# Nanobody mutants against a YtzH-like protein

The target is a YtzH-like protein from Anaerobacillus: MNYQDQLTLLSDILKNQHAQNHGTEDEFNQIHRLAESLQAKGELDDQMRQTLASIADYCANRNCTENSGQISQWIQSIEEISVPYPHE

The starting nanobody, numbered sequentially along the chain: EVQLVESGGGLVQAGGSLRLSCAASGRTFGIRSMGWFRQAPGKERTFVARIYVIYNNTYYADSVKGRFTISRDNAKNTVYLQMNSLKPEDTAIYYCAALVPLGILQYSYYWGQGTQVTVSS

Predicted starting complex, target first:
């Protein structure tokens, strides 16, 4: 899975959790793995690295309701650097 | 607008199998995930399974893991729910759902009309 696909999948999972106020254990594990993989990139700025660290901590908490405002901010930050999908 | 139409429901004995289909039509271009939910009489609608368009990643409720499989066809307009080892507690109306992002923080979540699944003991 390439860098842009990782960003897209991360955003899509967060959007579903935000929209449904619900997440599965496997979804939280996938978010955690994506955040770790993306943080390993040497070209991310400090703000994005902090965003990914906060997302990883969210997975430890497993609480979509308490984090709804934060989830929205994370989606916005990810979408600023991701390539939209699908395209025409 | 996206329209979702479920099919494949019916009456089956415990231990049996059914395959549900959900056909998406309309502006399906923007669908990012599709899934199945179910609602038993007098209960709230609950999550069953979800599939993401990116790499067809799948996720399941604990109550159906190992028994149900969600899949998507190559045309990406239809999803399926293969339900095996059915139990009476699986009896519910099954709804298809699709998530369509409209903007950074704007989504539409579309629902089908539902299909009845009844599992007799």
């Amino acid at each position: 899975m390439n860098y842009q696909d990782q960003l897209t999948l991360l955003s899509d999972i967060l959007k579903n959790q935000h929209a449904q106020n619900h997440g599965t254990e496997d979804e939280f594990n996938q978010i955690h793995r994506l955040a770790e993989s993306l943080q390993a990139k040497g070209e991310l700025d400090d703000q994005m690295r902090q965003t990914l660290a906060s997302i990883a901590d969210y997975c430890a908490n497993r609480n979509c309701t308490e984090n709804s405002g934060q989830i929205s901010q994370w989606i916005q930050s990810i979408e600023e650097i991701s390539v939209p999908y699908p395209h025409e | 607008e996206v329209q979702l139409v479920e099919s494949g429901g019916g009456l089956v004995q415990a231990g049996g199998s059914l395959r549900l289909s959900c056909a998406a039509s309309g502006r399906t271009f923007g669908i990012r995930s599709m899934g199945w939910f179910r609602q038993a009489p007098g209960k709230e609608r609950t999550f069953v399974a979800r599939i993401y368009v990116i790499y067809n990643n799948t996720y399941y409720a604990d109550s159906v893991k190992g028994r149900f499989t969600i899949s998507r066809d190559n045309a990406k307009n239809t999803v399926y729910l293969q339900m095996n080892s059915l139990k009476p507690e699986d009896t519910a109306i099954y709804y298809c759902a699709a998530l369509v992002p409209l903007g950074i923080l704007q989504y539409s979540y579309y629902w089908g009309q539902g299909t009845q699944v009844t599992v007799s003991s």

All structures and binding changes here are computational predictions, not experimental observations.

1. The starting design is the first baseline, and the first mutant is I54V+N57Y+I104L. In CDR2, I54 lies against target T8 and L9, while N57 grazes target M1 and L9. I104 in CDR3 meets target Q76 and E79. Due to these replacements, the predicted interaction is reinforced, and the mutant becomes the baseline. V54 adds target D5, Y57 packs against M1 and L9, and L104 keeps its partners. An aromatic ring plausibly covers that hydrophobic patch better than asparagine, though no replacement is isolated.

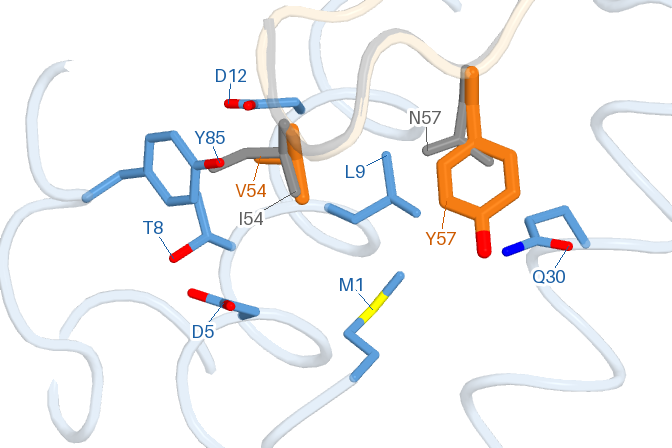
I54V+N57Y near target M1, D5, T8 and L9, with old side chains gray, new ones orange and target residues blue. Here and below, any dashes link polar atoms that lie close in one sampled model; a bond that most other predictions lack is treated as absent in the text.

2. In Y52L+V53W+V54N+Y109S, the CDR2 residue Y52 starts against target L9, D12, I13 and N16, hydrogen-bonded to E27. V53 has no steady partner, V54 touches target D5, T8 and L9, and Y109 contacts target N16, A19 and Q20. This binder is predicted to bind far more weakly than the baseline. It cannot be placed reliably on the target, perhaps because leucine cannot cover the helical surface that the Y52 ring spans.

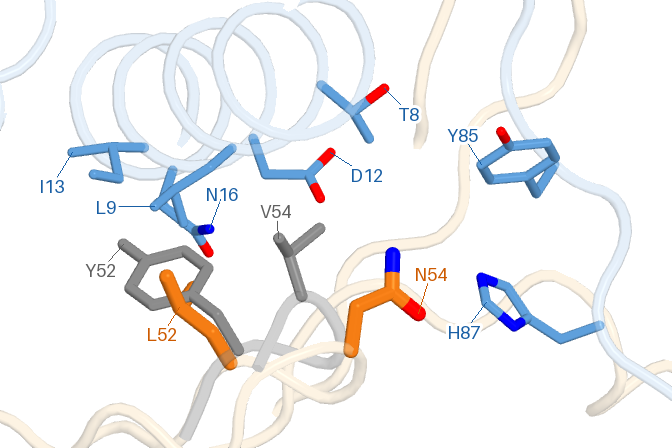
Y52L+V54N near target T8, L9, D12, I13 and N16.

3. Consider R50Q+L99P+L105F. R50 in CDR2 touches target N16 and forms a salt bridge with E27. In CDR3, L99 rests on target K15 and N16, and L105 on target S72 and I75. Predicted affinity is neither clearly raised nor lowered, so the baseline stays. The salt bridge disappears, as does binder S33's hydrogen bond to target N16. P99 keeps N16, and F105 takes over target Q76 and E79 from L104. The lost bonds may be dispensable, or offset by the other changes.

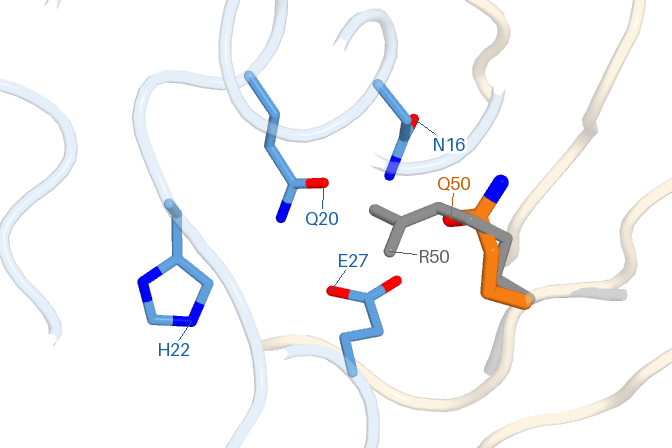
R50Q near target N16, Q20, H22 and E27.

4. Y52P+Y55L replaces both Y52, with its broad helix contact, and Y55, which packs against target M1 and D5 and hydrogen-bonds to D5. After these replacements, the binder is expected to bind far more loosely. No dependable complex emerges. Both rings and their hydroxyls are gone, and proline may also distort CDR2.

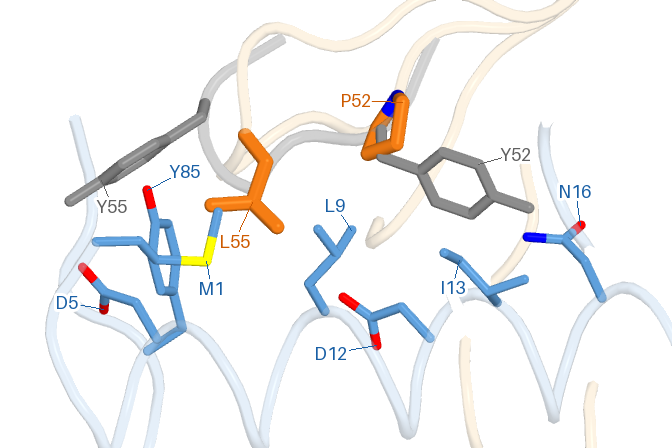
Y52P+Y55L laid onto the baseline pose, near target M1, D5, L9, D12 and I13.

5. Next is S33I+R50E+Y52E+Y107V. S33 in CDR1 hydrogen-bonds to target N16, and R50 and Y52 both engage target E27. Y107 in CDR3 lies along target K15, H18 and A19, with a hydrogen bond to H18. Due to these replacements, the predicted interaction is severely undermined. The binding geometry becomes uncertain. Glutamates introduced near target D12 and E27 would probably be repelled.

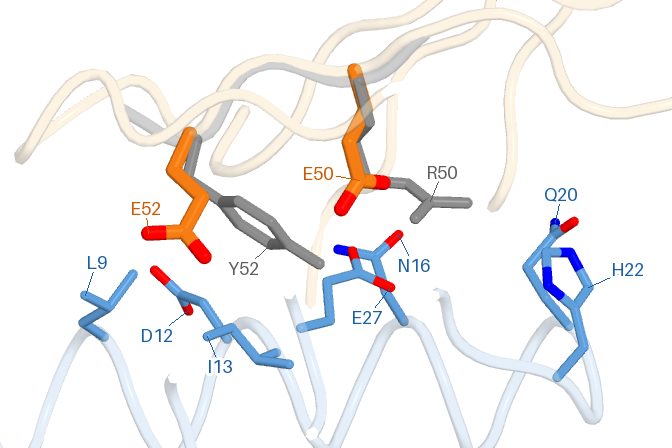
Y52E+R50E laid onto the baseline pose, near target D12, N16 and E27.

6. Y52V+L99G+Y107H alters the ring over target L9 and I13, together with the CDR3 residues flanking target K15. This mutant is computed to bind much more weakly than the baseline. The model finds no convincing fit. Valine and glycine both remove packing surface, and glycine could also make the loop more flexible.

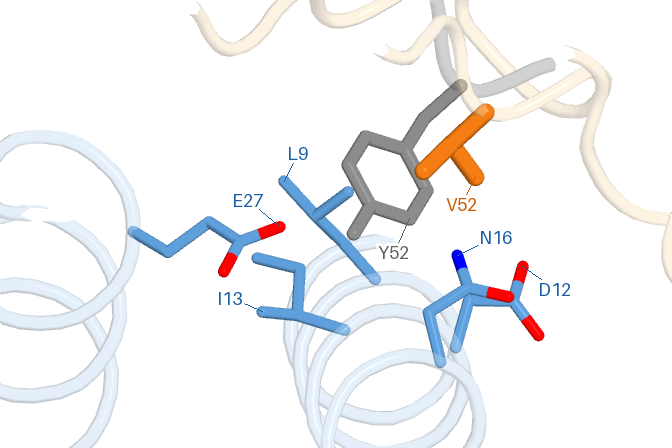
Y52V near target L9, D12, I13, N16 and E27.

7. Take F29S+V54I+S108E+Y109V. F29 in CDR1 touches target H87, V54 sits by target T8 and L9, S108 has no steady contact, and Y109 meets target N16, A19 and Q20. Relative to the baseline, predicted affinity is about unchanged, and nothing is carried forward. S29 loses its contact, I54 matches valine's, E108 stays free, and V109 only brushes A19 and Q20. Binder R50 gains a hydrogen bond to Q20. These positions appear fairly forgiving.

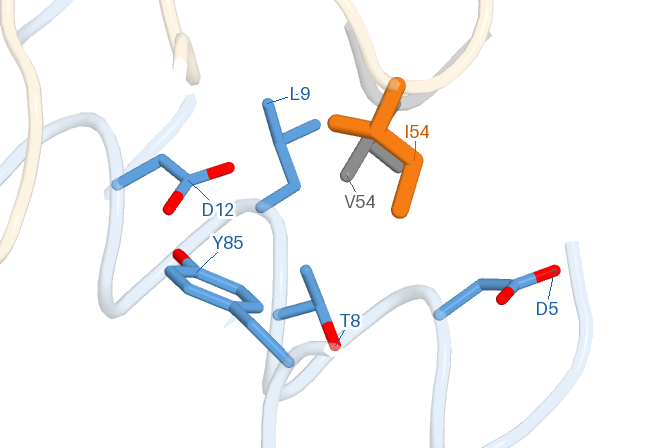
V54I near target D5, T8, L9, D12 and Y85.

8. Y52Q+Y55N+Y57F+L99Y changes the CDR2 tyrosines covering target M1, D5, L9 and I13, plus the leucine against target K15 and N16. After these replacements, the binder is predicted to hold the target far more loosely. Its position is unresolved. Glutamine and asparagine can form hydrogen bonds, but they are probably poor substitutes for rings on this partly hydrophobic surface.

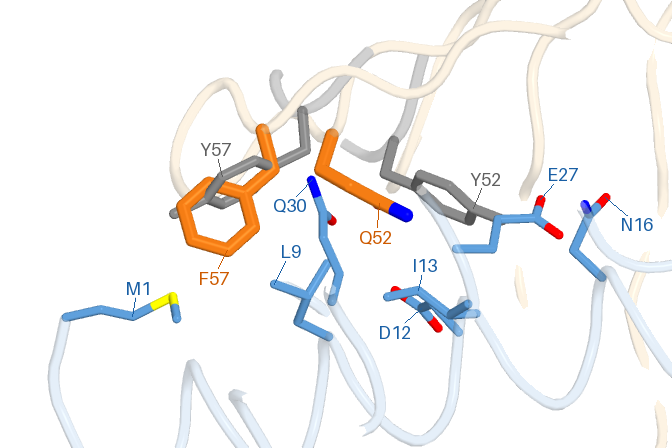
Y52Q+Y57F near target M1, L9, I13 and E27.

9. G103S+Y107E+S108N+Y109F lies entirely in CDR3. G103 and S108 have no steady partners, Y107 contacts target K15, H18 and A19, and Y109 contacts target N16, A19 and Q20. Due to these replacements, the modelled interaction is strengthened, and all four enter the baseline. S103 and N108 remain free, E107 skims H18 and A19, and F109 packs against Q20. Binder R50 gains a hydrogen bond to Q20, while L104 and L105 lose target Q76 and I75, respectively. With so much contact lost, the interface does not readily explain the gain.

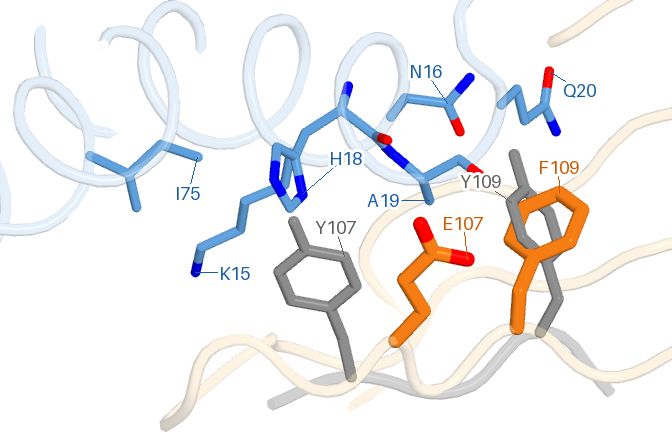
Y107E+Y109F near target K15, N16, H18, A19 and Q20.

10. In R32K+Y52S+Y55M+L105I, the CDR1 residue R32 starts with a salt bridge to target D12 and packing against Y85. Y52 and Y55 hydrogen-bond to target E27 and D5, respectively, and L105 now has no steady contact. This binder is expected to bind far more weakly than the baseline. No reliable arrangement is found. Lysine preserves the charge, so losing the rings seems the likelier cause.

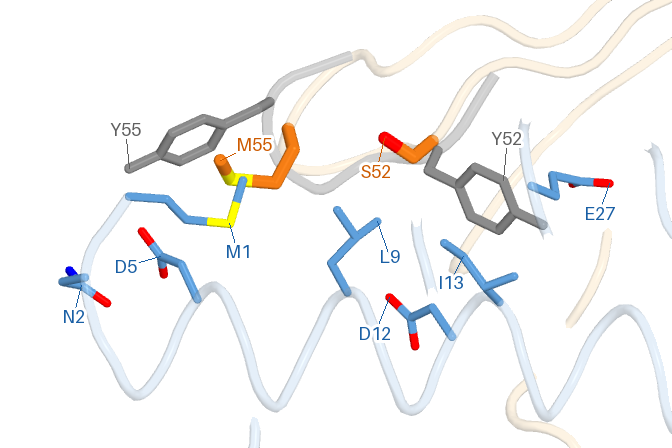
Y55M+Y52S laid onto the baseline pose, near target M1, D5, L9, I13 and E27.

11. Consider F29S+P101F, where F29 touches target H87 and P101 in CDR3 grazes target K15. Predicted affinity is essentially level with the baseline, which is retained. S29 again loses its contact, while F101 packs against K15. Either both contacts matter little or their effects cancel.

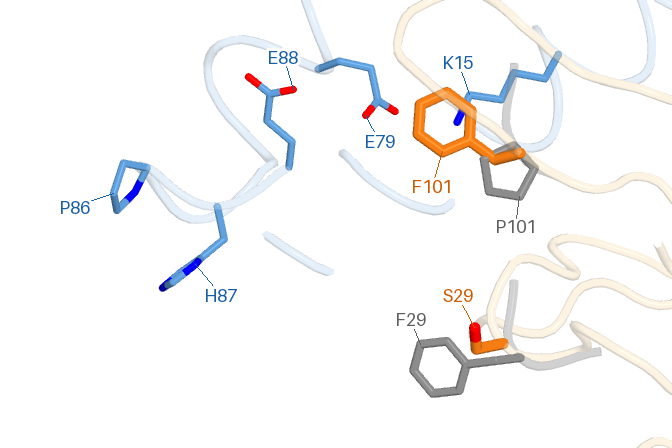
P101F+F29S near target K15, P86 and H87.

12. Y52W+F109Y changes the ring over target L9, D12, I13 and N16, and the ring against target Q20. After these replacements, the binder is expected to bind much more loosely. It has no trustworthy placement. Earlier baselines accommodated Y109, so suspicion falls on W52, whose larger ring may not fit.

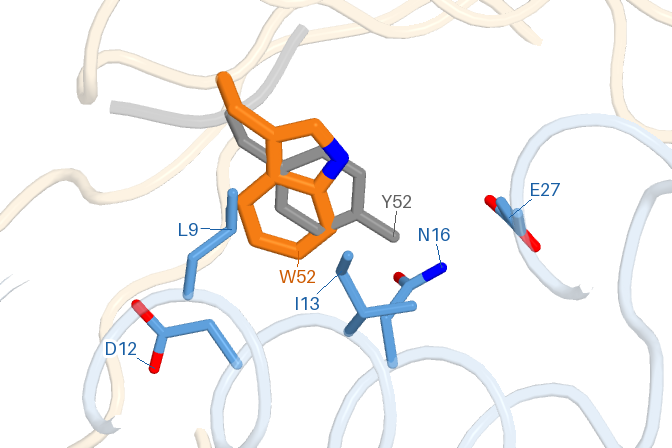
Y52W near target L9, D12, I13, N16 and E27.

13. R32Y+Y55F+Y57V+L99D acts on R32's salt bridge to target D12, Y55's hydrogen bond to target D5, Y57's packing on target M1 and L9, and L99's on target K15 and N16. Due to these replacements, the predicted interaction is badly undermined. The complex is poorly defined even though Y52 remains, suggesting that this ring needs support from the surrounding contacts.

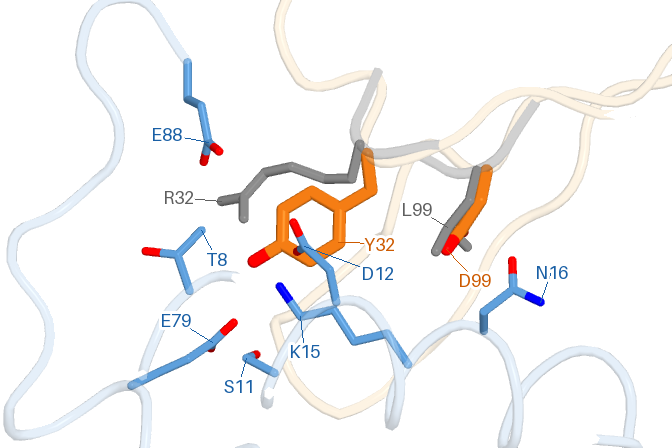
R32Y+L99D laid onto the baseline pose, near target D12, K15 and N16.

14. Y52F+L102Y removes the hydroxyl that bonds to target E27 and changes a CDR3 residue with no steady partner. This binder is predicted to bind about as strongly as the baseline, which stays. F52 keeps target L9, D12, I13 and N16, Y102 remains free, and binder Y59 picks up target Q30. Ring size and shape therefore seem more important at position 52 than the hydrogen bond.

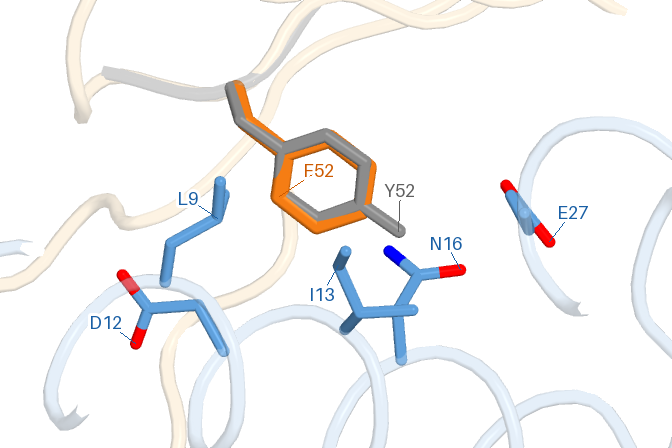
Y52F near target L9, D12, I13, N16 and E27.

15. Now take R32E+Y57K, with R32 paired to target D12 and Y57 lying over target M1 and L9. Relative to the baseline, predicted affinity is sharply lowered. The model cannot settle on a binding mode. E32 would face a like charge, and K57 would bring a charge to a hydrophobic patch, so either could be responsible.

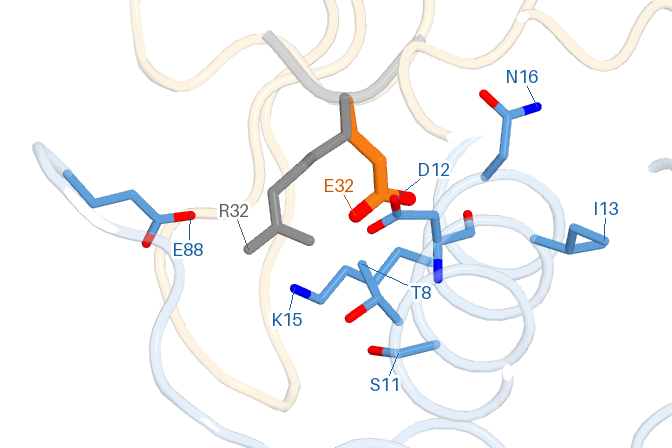
R32E laid onto the baseline pose, near target T8, S11, D12 and K15.

16. In Y57F+L105P, the original Y57 covers target M1 and L9, while L105 has no steady contact. After these replacements, the binder is predicted to bind more tightly, and this mutant becomes the baseline. F57 keeps the same partners and P105 stays free, so the contacts do not explain the gain. Phenylalanine may suit the nonpolar patch better, or proline may stiffen CDR3.

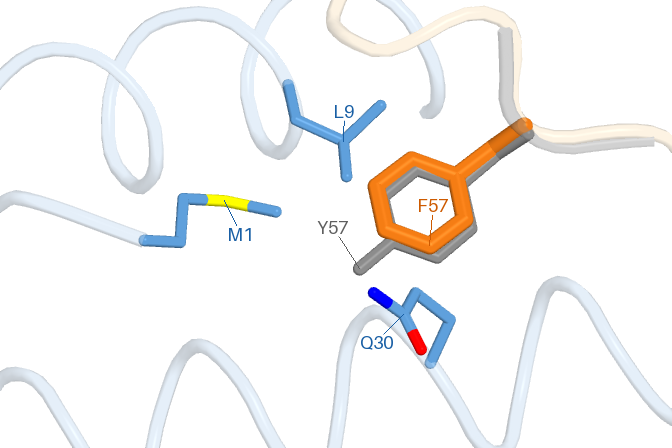
Y57F near target M1, L9 and Q30.

17. Y55Q+L99Y replaces Y55, which touches target M1, D5 and Y85 and hydrogen-bonds to D5, and L99, which rests on target K15 and N16. Due to these replacements, the computed interaction is greatly weakened. Q55 keeps M1 and the hydrogen bond but loses packing against D5 and Y85. Y99 adds target A19 and a hydrogen bond to the K15 backbone, while binder F47 loses target H22. The new contacts may not repay the loss of the Y55 ring, or Y99 may itself shift the fit.

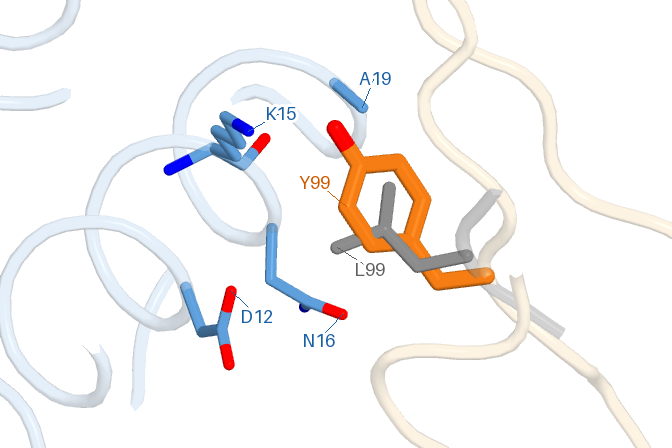
L99Y near target D12, K15, N16 and A19.

18. In F29W+F57M+L99E+N108R, F29 starts against target H87, also bonding to it through the backbone. F57 covers target M1 and L9, L99 meets target K15 and N16, and N108 is free. This binder is predicted to bind far more weakly than the baseline. No credible complex forms. E99 could approach target K15, but it would also sit near acidic D12, and M57 gives up a flat packing surface. The individual effects cannot be separated.

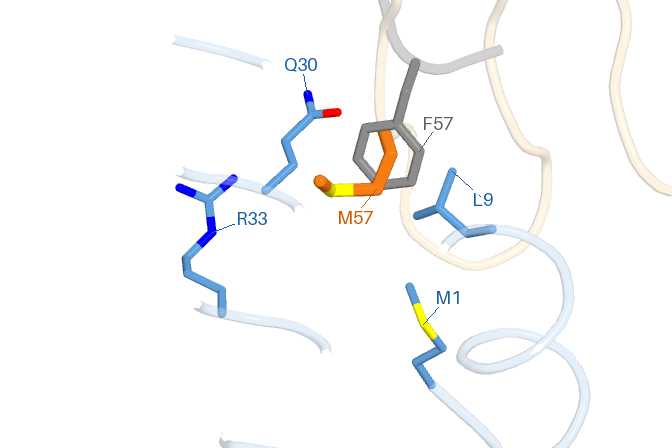
F57M near target M1, L9, Q30 and R33.

19. Consider Y52F+V54W. Y52 spans target L9, D12, I13, N16 and E27, and V54 tucks against target T8, L9 and Y85. Predicted affinity falls far below the baseline. The binder's placement is again uncertain. Since F52 was tolerated in mutant 14, the likelier problem is tryptophan crowding a space that suits valine or isoleucine.

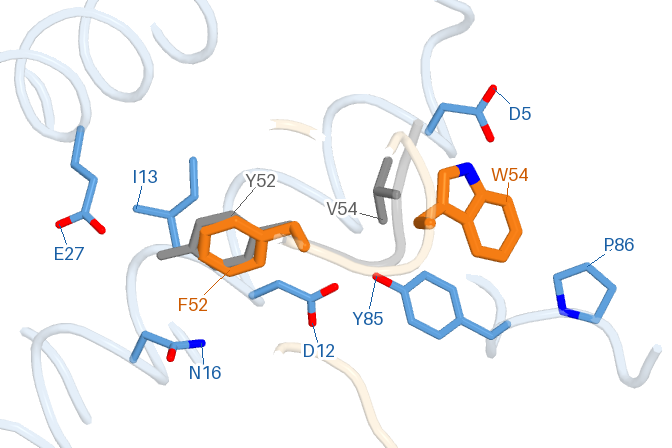
Y52F+V54W near target D5, D12, I13, E27 and Y85.

The best design overall is mutant 16, which differs from the start by I54V+N57F+G103S+I104L+L105P+Y107E+S108N+Y109F. It is predicted to bind far better than the starting nanobody, with moderate confidence in the modelled interface.

Its sequence is: EVQLVESGGGLVQAGGSLRLSCAASGRTFGIRSMGWFRQAPGKERTFVARIYVVYNFTYYADSVKGRFTISRDNAKNTVYLQMNSLKPEDTAIYYCAALVPLSLPQENFYWGQGTQVTVSS

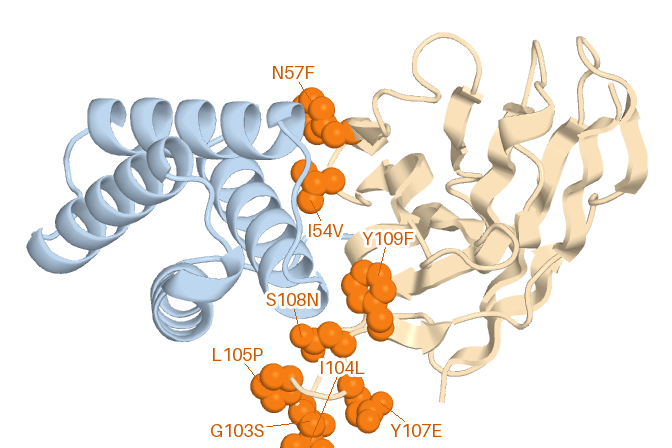
The final complex, with the target pale blue, the binder pale orange and side chains that differ from the start shown as orange spheres.

The predictions favor a binder whose CDR2 carries the interface across target M1, D5, T8, L9 and I13. That means tyrosine or phenylalanine at binder position 52, valine or isoleucine at 54, tyrosine at 55, and phenylalanine or tyrosine at 57. They also favor keeping R32 opposite target D12 and a compact nonpolar residue at 99 against target K15 and N16. R50 pairs with target E27 but appears replaceable by glutamine, while position 29 and much of CDR3 beyond 99 allow more variety.

The predictions argue against non-aromatic residues at binder positions 52 and 55, tryptophan at 52 or 54, charge on the target's M1 and L9 patch, and acidic side chains near target D12 or E27. Because every mutant combines replacements, these preferences remain inferences.